Designing a minibinder against a Vibrionaceae DNA-invertase

The surface this binder covers on the target, a DNA-invertase from Vibrionaceae, consists mainly of a helix at the end of the target chain, together with a neighbouring strand, loops and short helical stretches. It mixes hydrophobic side chains with charged and polar ones. All structures and effects described here come from computer prediction, not measurement, and may not reflect real binding.

Target sequence: MQYGYVVRDNDLGIQTKALNDYGCRDIFDDQDIRQVISRLKPGDTLVVWRLDKLANTIASMQQTLDAIHAAGATVWSMNEKFNSGAASKELLYKLMNVIAAAEK

Starting binder, 94 residues: SLEEIENLSLEEAVEIIASGELEPEYAPALARRLFEILFEEAKEAGIENVDEEIVDEWAQKFLDYVVENPGKGEDKGMKFLSDLLSDLQERSSQ

Predicted starting complex, target first:
């Protein structure tokens, strides 16, 4: 099923509007992403307005994506038009590794 | 040397950046090499309209990102990723 995920920050209004316009009826609000992931089932899609609402650093994004995929779920991020289930995982992780190298 | 940089693997280039041993003289060449490799793989994955101008553009953006306070600007890495993914998705073949 599709579940929305929002973070209560300065972008809450735009996140909520985007998810409602997309047609997400089940939206997780201001919860620990790990708790949300633990409730995902194979074939589920976690929908976010923008990818940075899932994680603040590349390292934590890698962990978050790994956990979502381990649950059999995928991410759809509206702003980037990014589907983690369709993306080349090899290319995606190479991109993240390059960017993360500079975070140190 | 500059010639050695042009022949680095992706993993080797990433290690140099992560080590903090990159001399400023070589930074532009390293960034170009990184994005040359990444965009070649993107073309193999079906991303279109990738040329040397786009490689140079993103290499420069990466240099700017690297100069900005490594180890302090944590959300800047996510913004860089977001912008890059958006650009690549616009170039995806349907």

At the outset, the binder's second, third and fourth helices lie against the target's Lys94 to Ala102 stretch, while its fifth reaches target residues such as Ile58, Glu80 and Phe82. Each round makes replacements in the baseline, the best binder so far, and is judged against it.

Round 1. Is Leu38Phe an upgrade over the baseline for binding? Prediction: No, it's a downgrade. Leu38, in the binder's third helix, rests against the target's Lys94, Leu95 and Val98. Phenylalanine keeps Leu95 and reaches Leu91 but gives up the other two, and the binder's Tyr65 trades a hydrogen bond to the backbone of target Ile99 for one to Glu103. The rigid ring probably fits this spot less well than leucine, which stays.

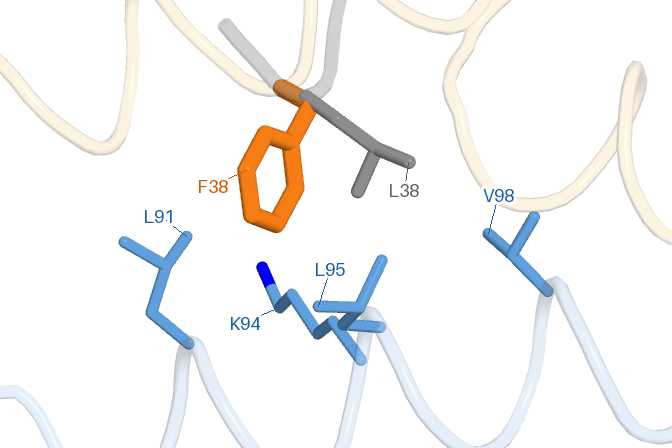
Leu38Phe near target Leu91, Lys94, Leu95 and Val98, with the old side chain gray, the new one orange and target residues blue. The close-ups each come from a single predicted structure, whose polar contacts are dashed; the text follows the consensus of the predictions, so the two can differ.

Round 2. Is the Gly71His + Met78Phe + Leu84Tyr + Gln89Lys variant going to bind the target worse? Prediction: Yes, much worse. Met78, in the binder's fifth helix, nestles among the target's Leu51, Asp52, Asn56, Thr57, Ile58 and Met61; phenylalanine loses Leu51. Binder Tyr84 still meets target Leu95, Lys89 settles against target Lys81, and His71 has no lasting partner. Losing methionine's flexibility or pairing two lysines could hurt, but the causes cannot be separated.

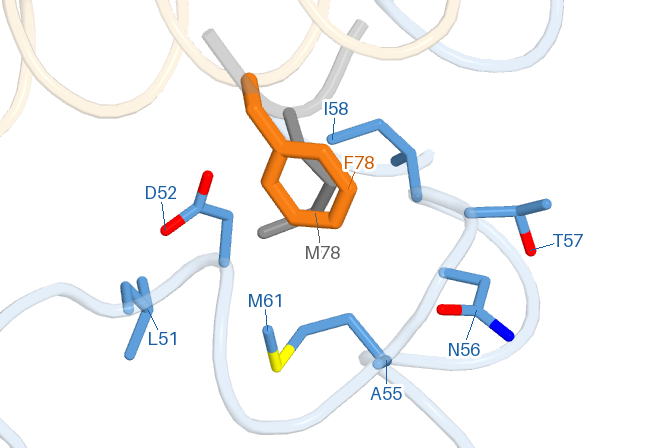
Met78Phe among target Leu51, Asp52, Asn56, Thr57, Ile58 and Met61.

Round 3. Does Ala18Tyr + Leu38Gly + Phe62Thr + Asp75Glu bring about stronger binding than the baseline's? Prediction: No, binding weakens greatly. The binder's Gly38 and Thr62 both lose the hold their larger predecessors had on target Val98. Tyrosine at binder position 18 meets target Lys104 in place of Ala101, and Glu75, like the aspartate, only grazes target Asn56. Stripping hydrophobic cover from the target helix is a plausible cause, though no replacement is tested alone.

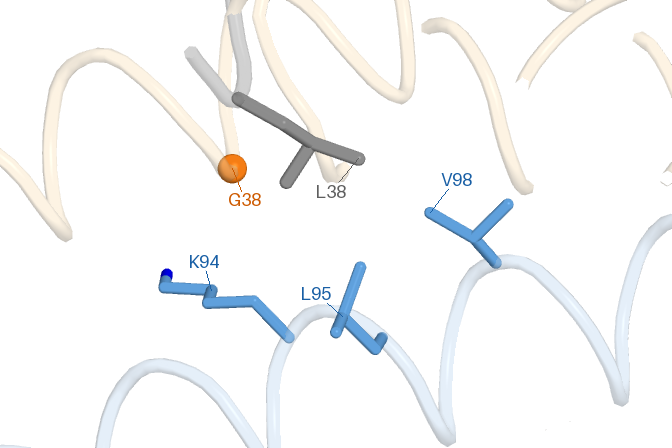
Leu38Gly opposite target Lys94, Leu95 and Val98.

Round 4. What does Ser93Asn do to the interaction with the target? Prediction: Nothing notable; the interaction holds. At this position, at the end of the binder's fifth helix, neither small polar side chain makes lasting contact with the target. The baseline keeps serine.

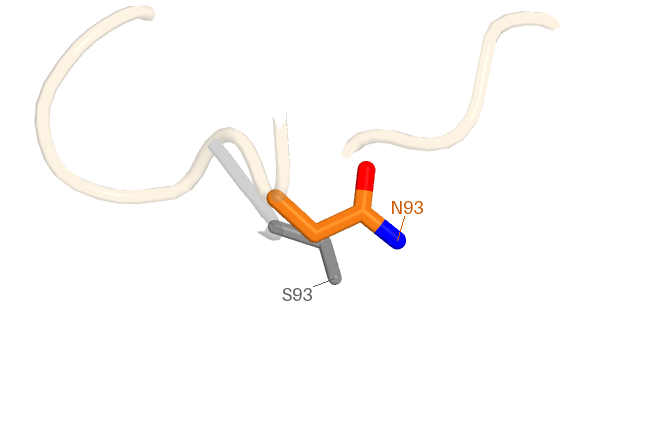
Ser93Asn, with no target residue near enough to be drawn.

Round 5. Is Ile47Phe an upgrade over the baseline for binding? Prediction: Yes, it's an upgrade. Ile47, in the loop after the binder's third helix, has no steady partner, whereas phenylalanine reaches the target's Phe82 and Leu91. The binder's Glu41 and Ala42 also close onto Leu91, although its Tyr65 loses the backbone hydrogen bond to target Ile99. The longer, aromatic side chain seems to cover a hydrophobic patch that isoleucine misses. Phe47 joins the baseline.

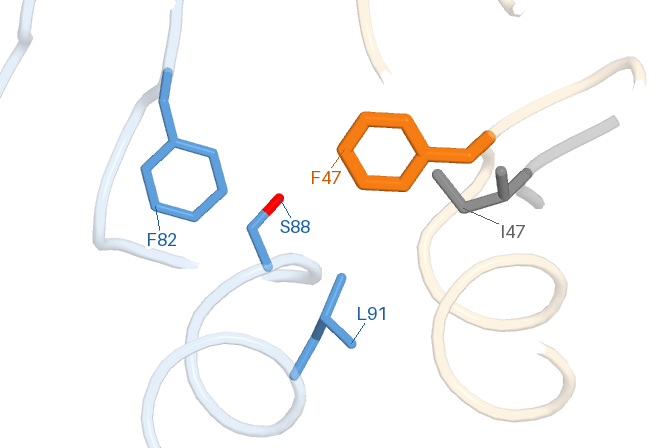
Ile47Phe beside target Phe82, Ser88 and Leu91.

Round 6. Is the Ser82Pro variant going to bind the target worse? Prediction: Yes, worse. Ser82, in the binder's fifth helix, forms a hydrogen bond with the target's Glu80. Proline still touches Glu80 and adds target Leu51, but has no donor for that bond. It may also distort the helix, since the binder's Met78 loses target Leu51 and its Leu85 loses target Leu95. Serine stays.

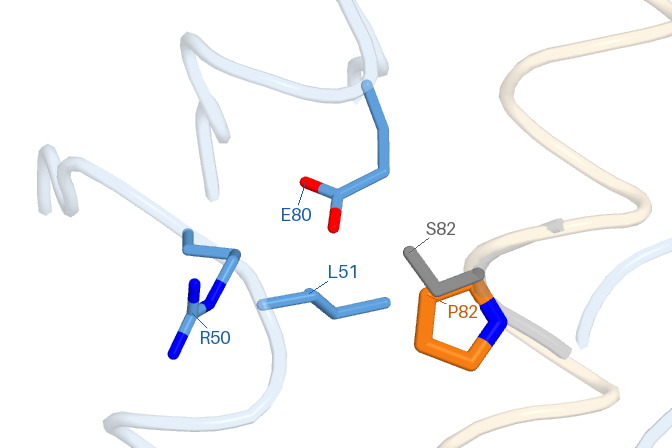
Ser82Pro beside target Arg50, Leu51 and Glu80.

Round 7. Does Asn69Val bring about stronger binding than the baseline's? Prediction: No; binding roughly matches the baseline. Neither residue engages the target from this binder loop, so the added hydrophobic surface presumably has nothing to cover. Asparagine is retained.

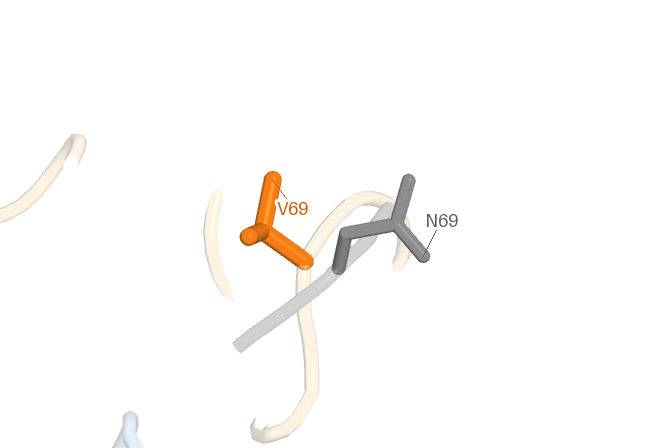
Asn69Val, with no target residue within drawing range.

Round 8. What does Leu85Ala do to the interaction with the target? Prediction: It loosens the interaction. From the binder's fifth helix, Leu85 spans the target's Glu80, Phe82 and Leu95. Alanine keeps the first two but falls short of Leu95, probably leaving a gap between hydrophobic surfaces. Leucine remains.

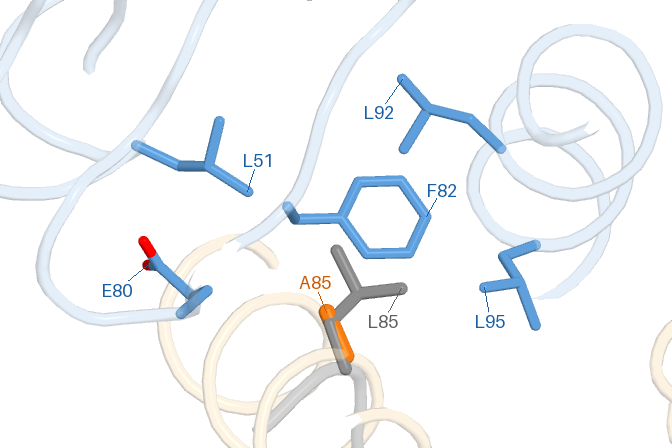
Leu85Ala facing target Glu80, Phe82, Leu92 and Leu95.

Round 9. Is Leu81Tyr an upgrade over the baseline for binding? Prediction: No, it's a downgrade. Leu81, also in the binder's fifth helix, sits in a hydrophobic hollow formed by the target's Ile58, Leu92, Leu95 and Ile99. Tyrosine adds target Leu51 and Met96 and a hydrogen bond to the Leu92 backbone. However, the binder's Glu41 and Ala42 come away from target Leu91, and its Leu85 from target Leu95. The ring may wedge the surfaces apart, and it is not kept.

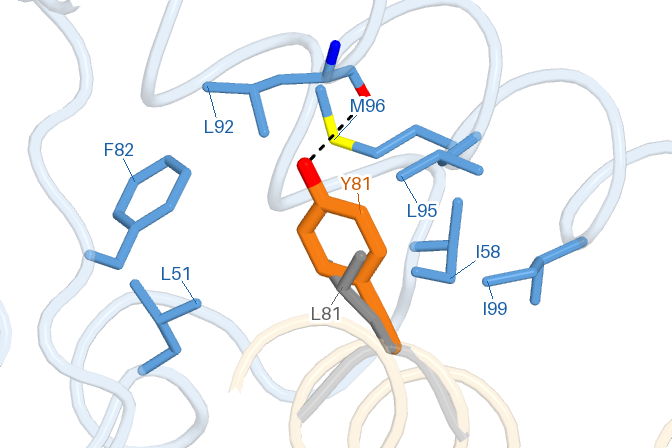
Leu81Tyr among target Leu51, Ile58, Leu92, Leu95, Met96 and Ile99.

Round 10. Is the Ala18Val + Glu41Arg + Ala45Asn + Leu81Lys variant going to bind the target worse? Prediction: Yes, far worse. No reliable bound arrangement emerges, so the new contacts are unknown. In the baseline, binder Ala18 and Ala45 touch target Ala101 and Ala87, and binder Glu41 forms a salt bridge with target Lys94. Arginine would put like charges together there, and Lys81 of the binder would bring a charge into the hydrophobic hollow. Either could contribute.

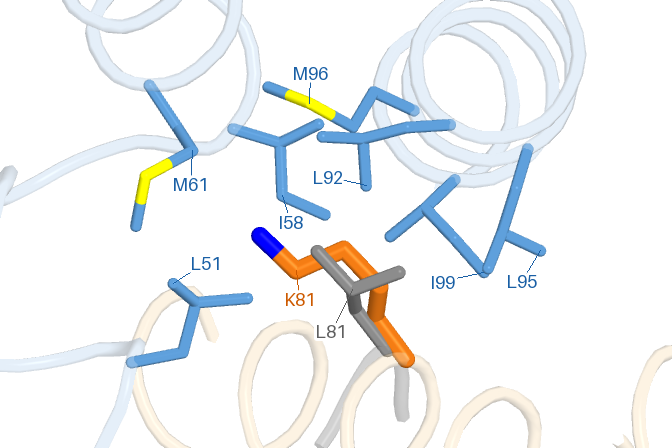
Leu81Lys with target Leu51, Ile58, Met61, Leu92, Leu95, Met96 and Ile99.

Round 11. Does Ala42Pro + Phe47Tyr + Met78Leu + Phe80Leu bring about stronger binding than the baseline's? Prediction: No, binding weakens sharply. The binder's Pro42 loses target Leu91, and its Tyr47 leaves Phe82 and Leu91, merely brushing Ser88. Binder Leu78 misses target Leu51, while Leu80 preserves the contact with target Ile99. A proline in the third helix and a hydroxyl on the loop's ring may both disturb the packing around target Leu91, but their shares are unknown.

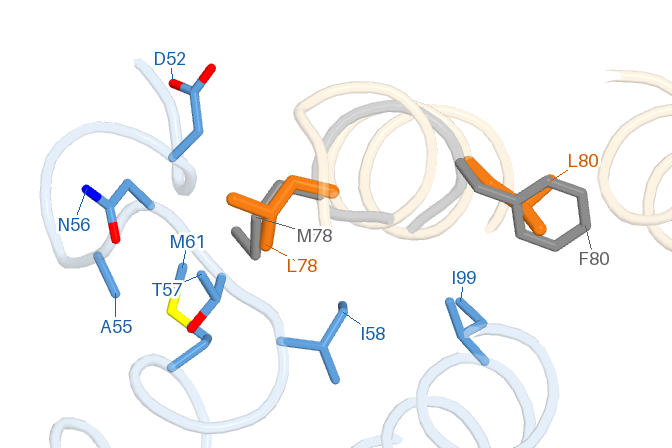
Met78Leu + Phe80Leu near target Asp52, Asn56, Thr57, Ile58, Met61 and Ile99.

Round 12. What does Ile17Leu + Phe35Met + Val66Ile + Asp75Asn do to the interaction with the target? Prediction: It tightens the interaction. The binder's Leu17 keeps target Ala101 and Ala102, its loop residue Asn75 keeps target Asn56, and its Met35 and Ile66 only skim target Val98 and Ala102, respectively. Binder Leu81 regains a contact with target Met96. These small shifts do not clearly explain the gain or credit any one replacement. All four enter the baseline.

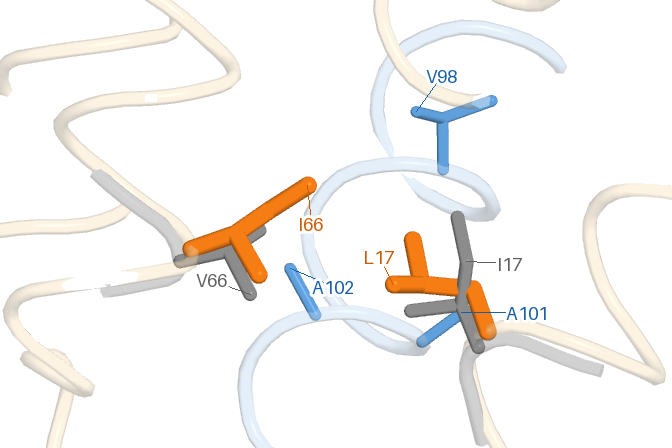
Ile17Leu + Val66Ile beside target Val98, Ala101 and Ala102.

Round 13. Is Ala13Leu + Ala18Glu + Tyr65Phe + Val67Leu an upgrade over the baseline for binding? Prediction: No, it's a sideways move. In the binder's fourth helix, Phe65 covers the target's Ile99, Ala102 and Glu103 as tyrosine does, but without the hydrogen bond to Glu103. Binder Glu18 still touches target Ala101, and Leu13 and Leu67 stay out of the interface. Unless effects cancel, the ring at position 65 matters more than its hydroxyl. The baseline stands.

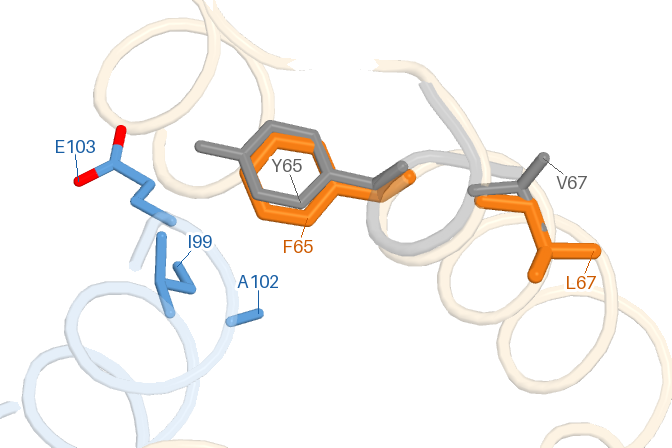
Tyr65Phe + Val67Leu near target Ile99, Ala102 and Glu103.

Round 14. Is the Leu17Ile + Glu41Leu + Phe47Val + Asn75Asp variant going to bind the target worse? Prediction: Yes, by a wide margin. Binder Leu41 touches target Lys94 but cannot form the salt bridge, and Val47 no longer reaches target Phe82 or Leu91. Binder positions 17 and 75 return to their starting residues, with little change except a fainter contact with target Asn56. The lost charge pair and ring are the likeliest causes, though neither is isolated.

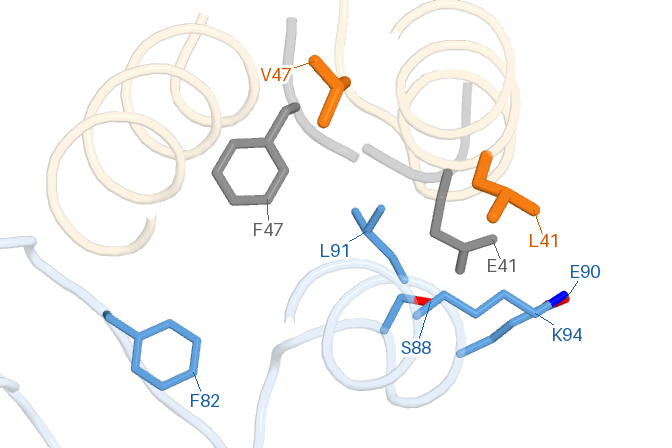
Glu41Leu + Phe47Val near target Phe82, Glu90, Leu91 and Lys94.

Round 15. Does Leu10Asp + Val14Trp + Tyr65Asn + Gly77Ile bring about stronger binding than the baseline's? Prediction: No, binding becomes much weaker. Binder Asp10 drops target Lys94, and Asn65 loses everything the tyrosine covered. The binder's bulkier Trp14 and Ile77 both gain contact with target Ile99, among others, yet its Leu17, Leu34 and Leu38 lose target Ala101, Val98 and Lys94, respectively. Together, the replacements appear to shift the binder on the target helix.

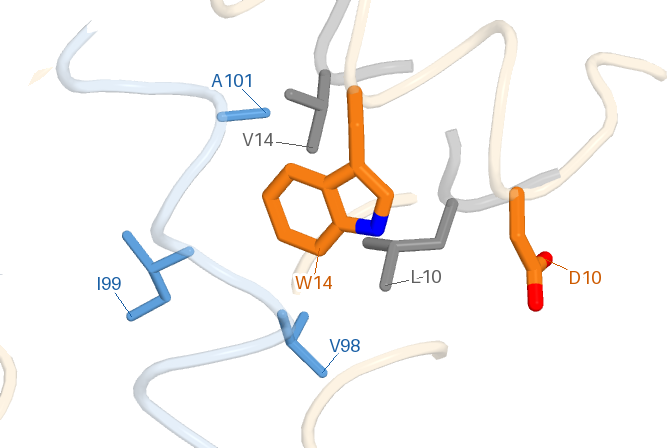
Val14Trp + Leu10Asp near target Val98, Ile99 and Ala101, with the old binder laid onto the new pose.

Round 16. What does Leu10Lys + Phe47Leu + Leu84Gln + Ser86Val do to the interaction with the target? Prediction: It loosens the interaction greatly. Binder Lys10 places a positive charge beside the target's Lys94, while Leu47 loses target Phe82 and only grazes Leu91. Binder Gln84 sets a polar group against target Leu95, and Val86 gains contact with target Glu80. Repulsion and poorer hydrophobic cover may both play a part.

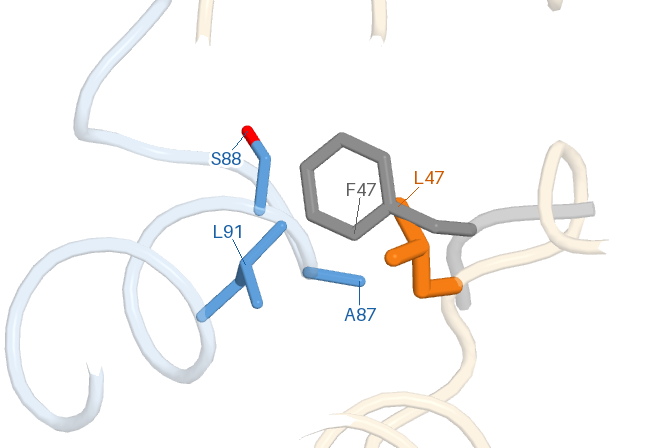
Phe47Leu near target Ala87, Ser88 and Leu91, with the old binder superimposed on the new pose.

Round 17. Is Leu17His + Ala45Leu + Asn75Leu + Leu81Phe an upgrade over the baseline for binding? Prediction: No, it's a large downgrade. Binder His17 adds a hydrogen bond to the backbone of target Ala101. The other new side chains switch target partners: Leu45 from Ala87 to Leu91, Leu75 from Asn56 to Glu103, and Phe81 from Ile58 to Leu51. Meanwhile, the binder's Leu10, Val14 and Ala18 lift off the target helix. Crowding by the ring would fit round 9, but is not isolated here.

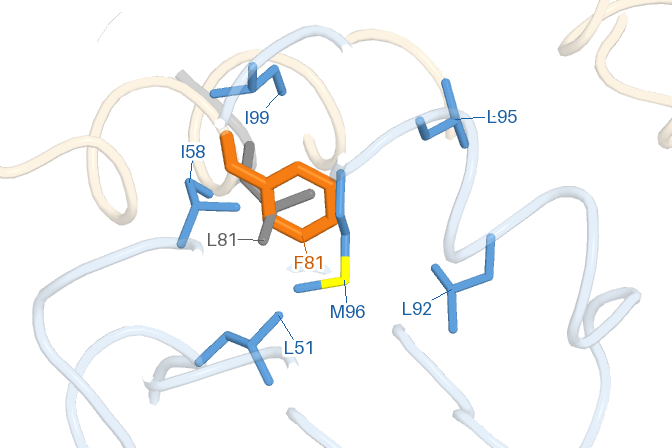
Leu81Phe among target Leu51, Ile58, Leu92, Leu95, Met96 and Ile99.

The best design overall is the round 12 baseline, carrying Ile17Leu + Phe35Met + Ile47Phe + Val66Ile + Asp75Asn. It is predicted to bind far better than the starting binder, and its interface is modelled with confidence.

Final binder: SLEEIENLSLEEAVEILASGELEPEYAPALARRLMEILFEEAKEAGFENVDEEIVDEWAQKFLDYIVENPGKGENKGMKFLSDLLSDLQERSSQ

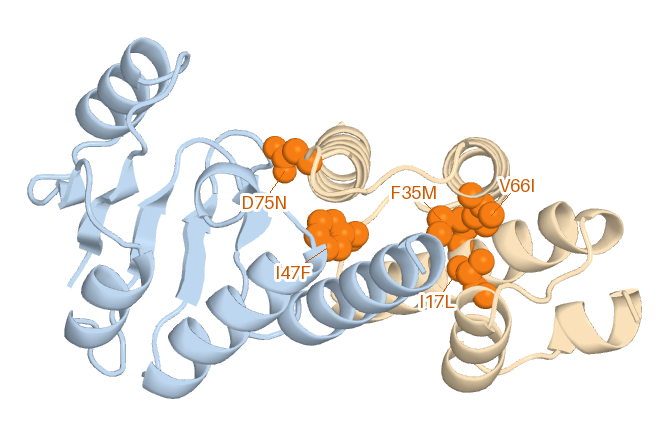
The whole final complex, with the target pale blue, the binder pale orange and side chains that differ from the start as orange spheres.

For this target, the predictions favor closely fitted hydrophobic side chains along its last helix and the adjoining patches. Single replacements give the firmest guidance: phenylalanine at binder position 47 to cover target Phe82 and Leu91, leucines at 38, 81 and 85 around target Leu95, and serine at 82 to hydrogen-bond with target Glu80. Grouped replacements suggest, less firmly, keeping the binder's Glu41 and Leu10 at target Lys94, Phe62 over target Val98, an aromatic ring at 65 over target Ile99 and Ala102, and flexible Met78 reaching target Leu51.

The predictions disfavor rings at binder positions 38 and 81, a short side chain at 85 and proline at 82. They also hint against positive charges near target Lys94 or in the hydrophobic hollow. The replacements tried at binder positions 69 and 93, away from the target, make little predicted difference, and a new contact is of doubtful value when it displaces those around it.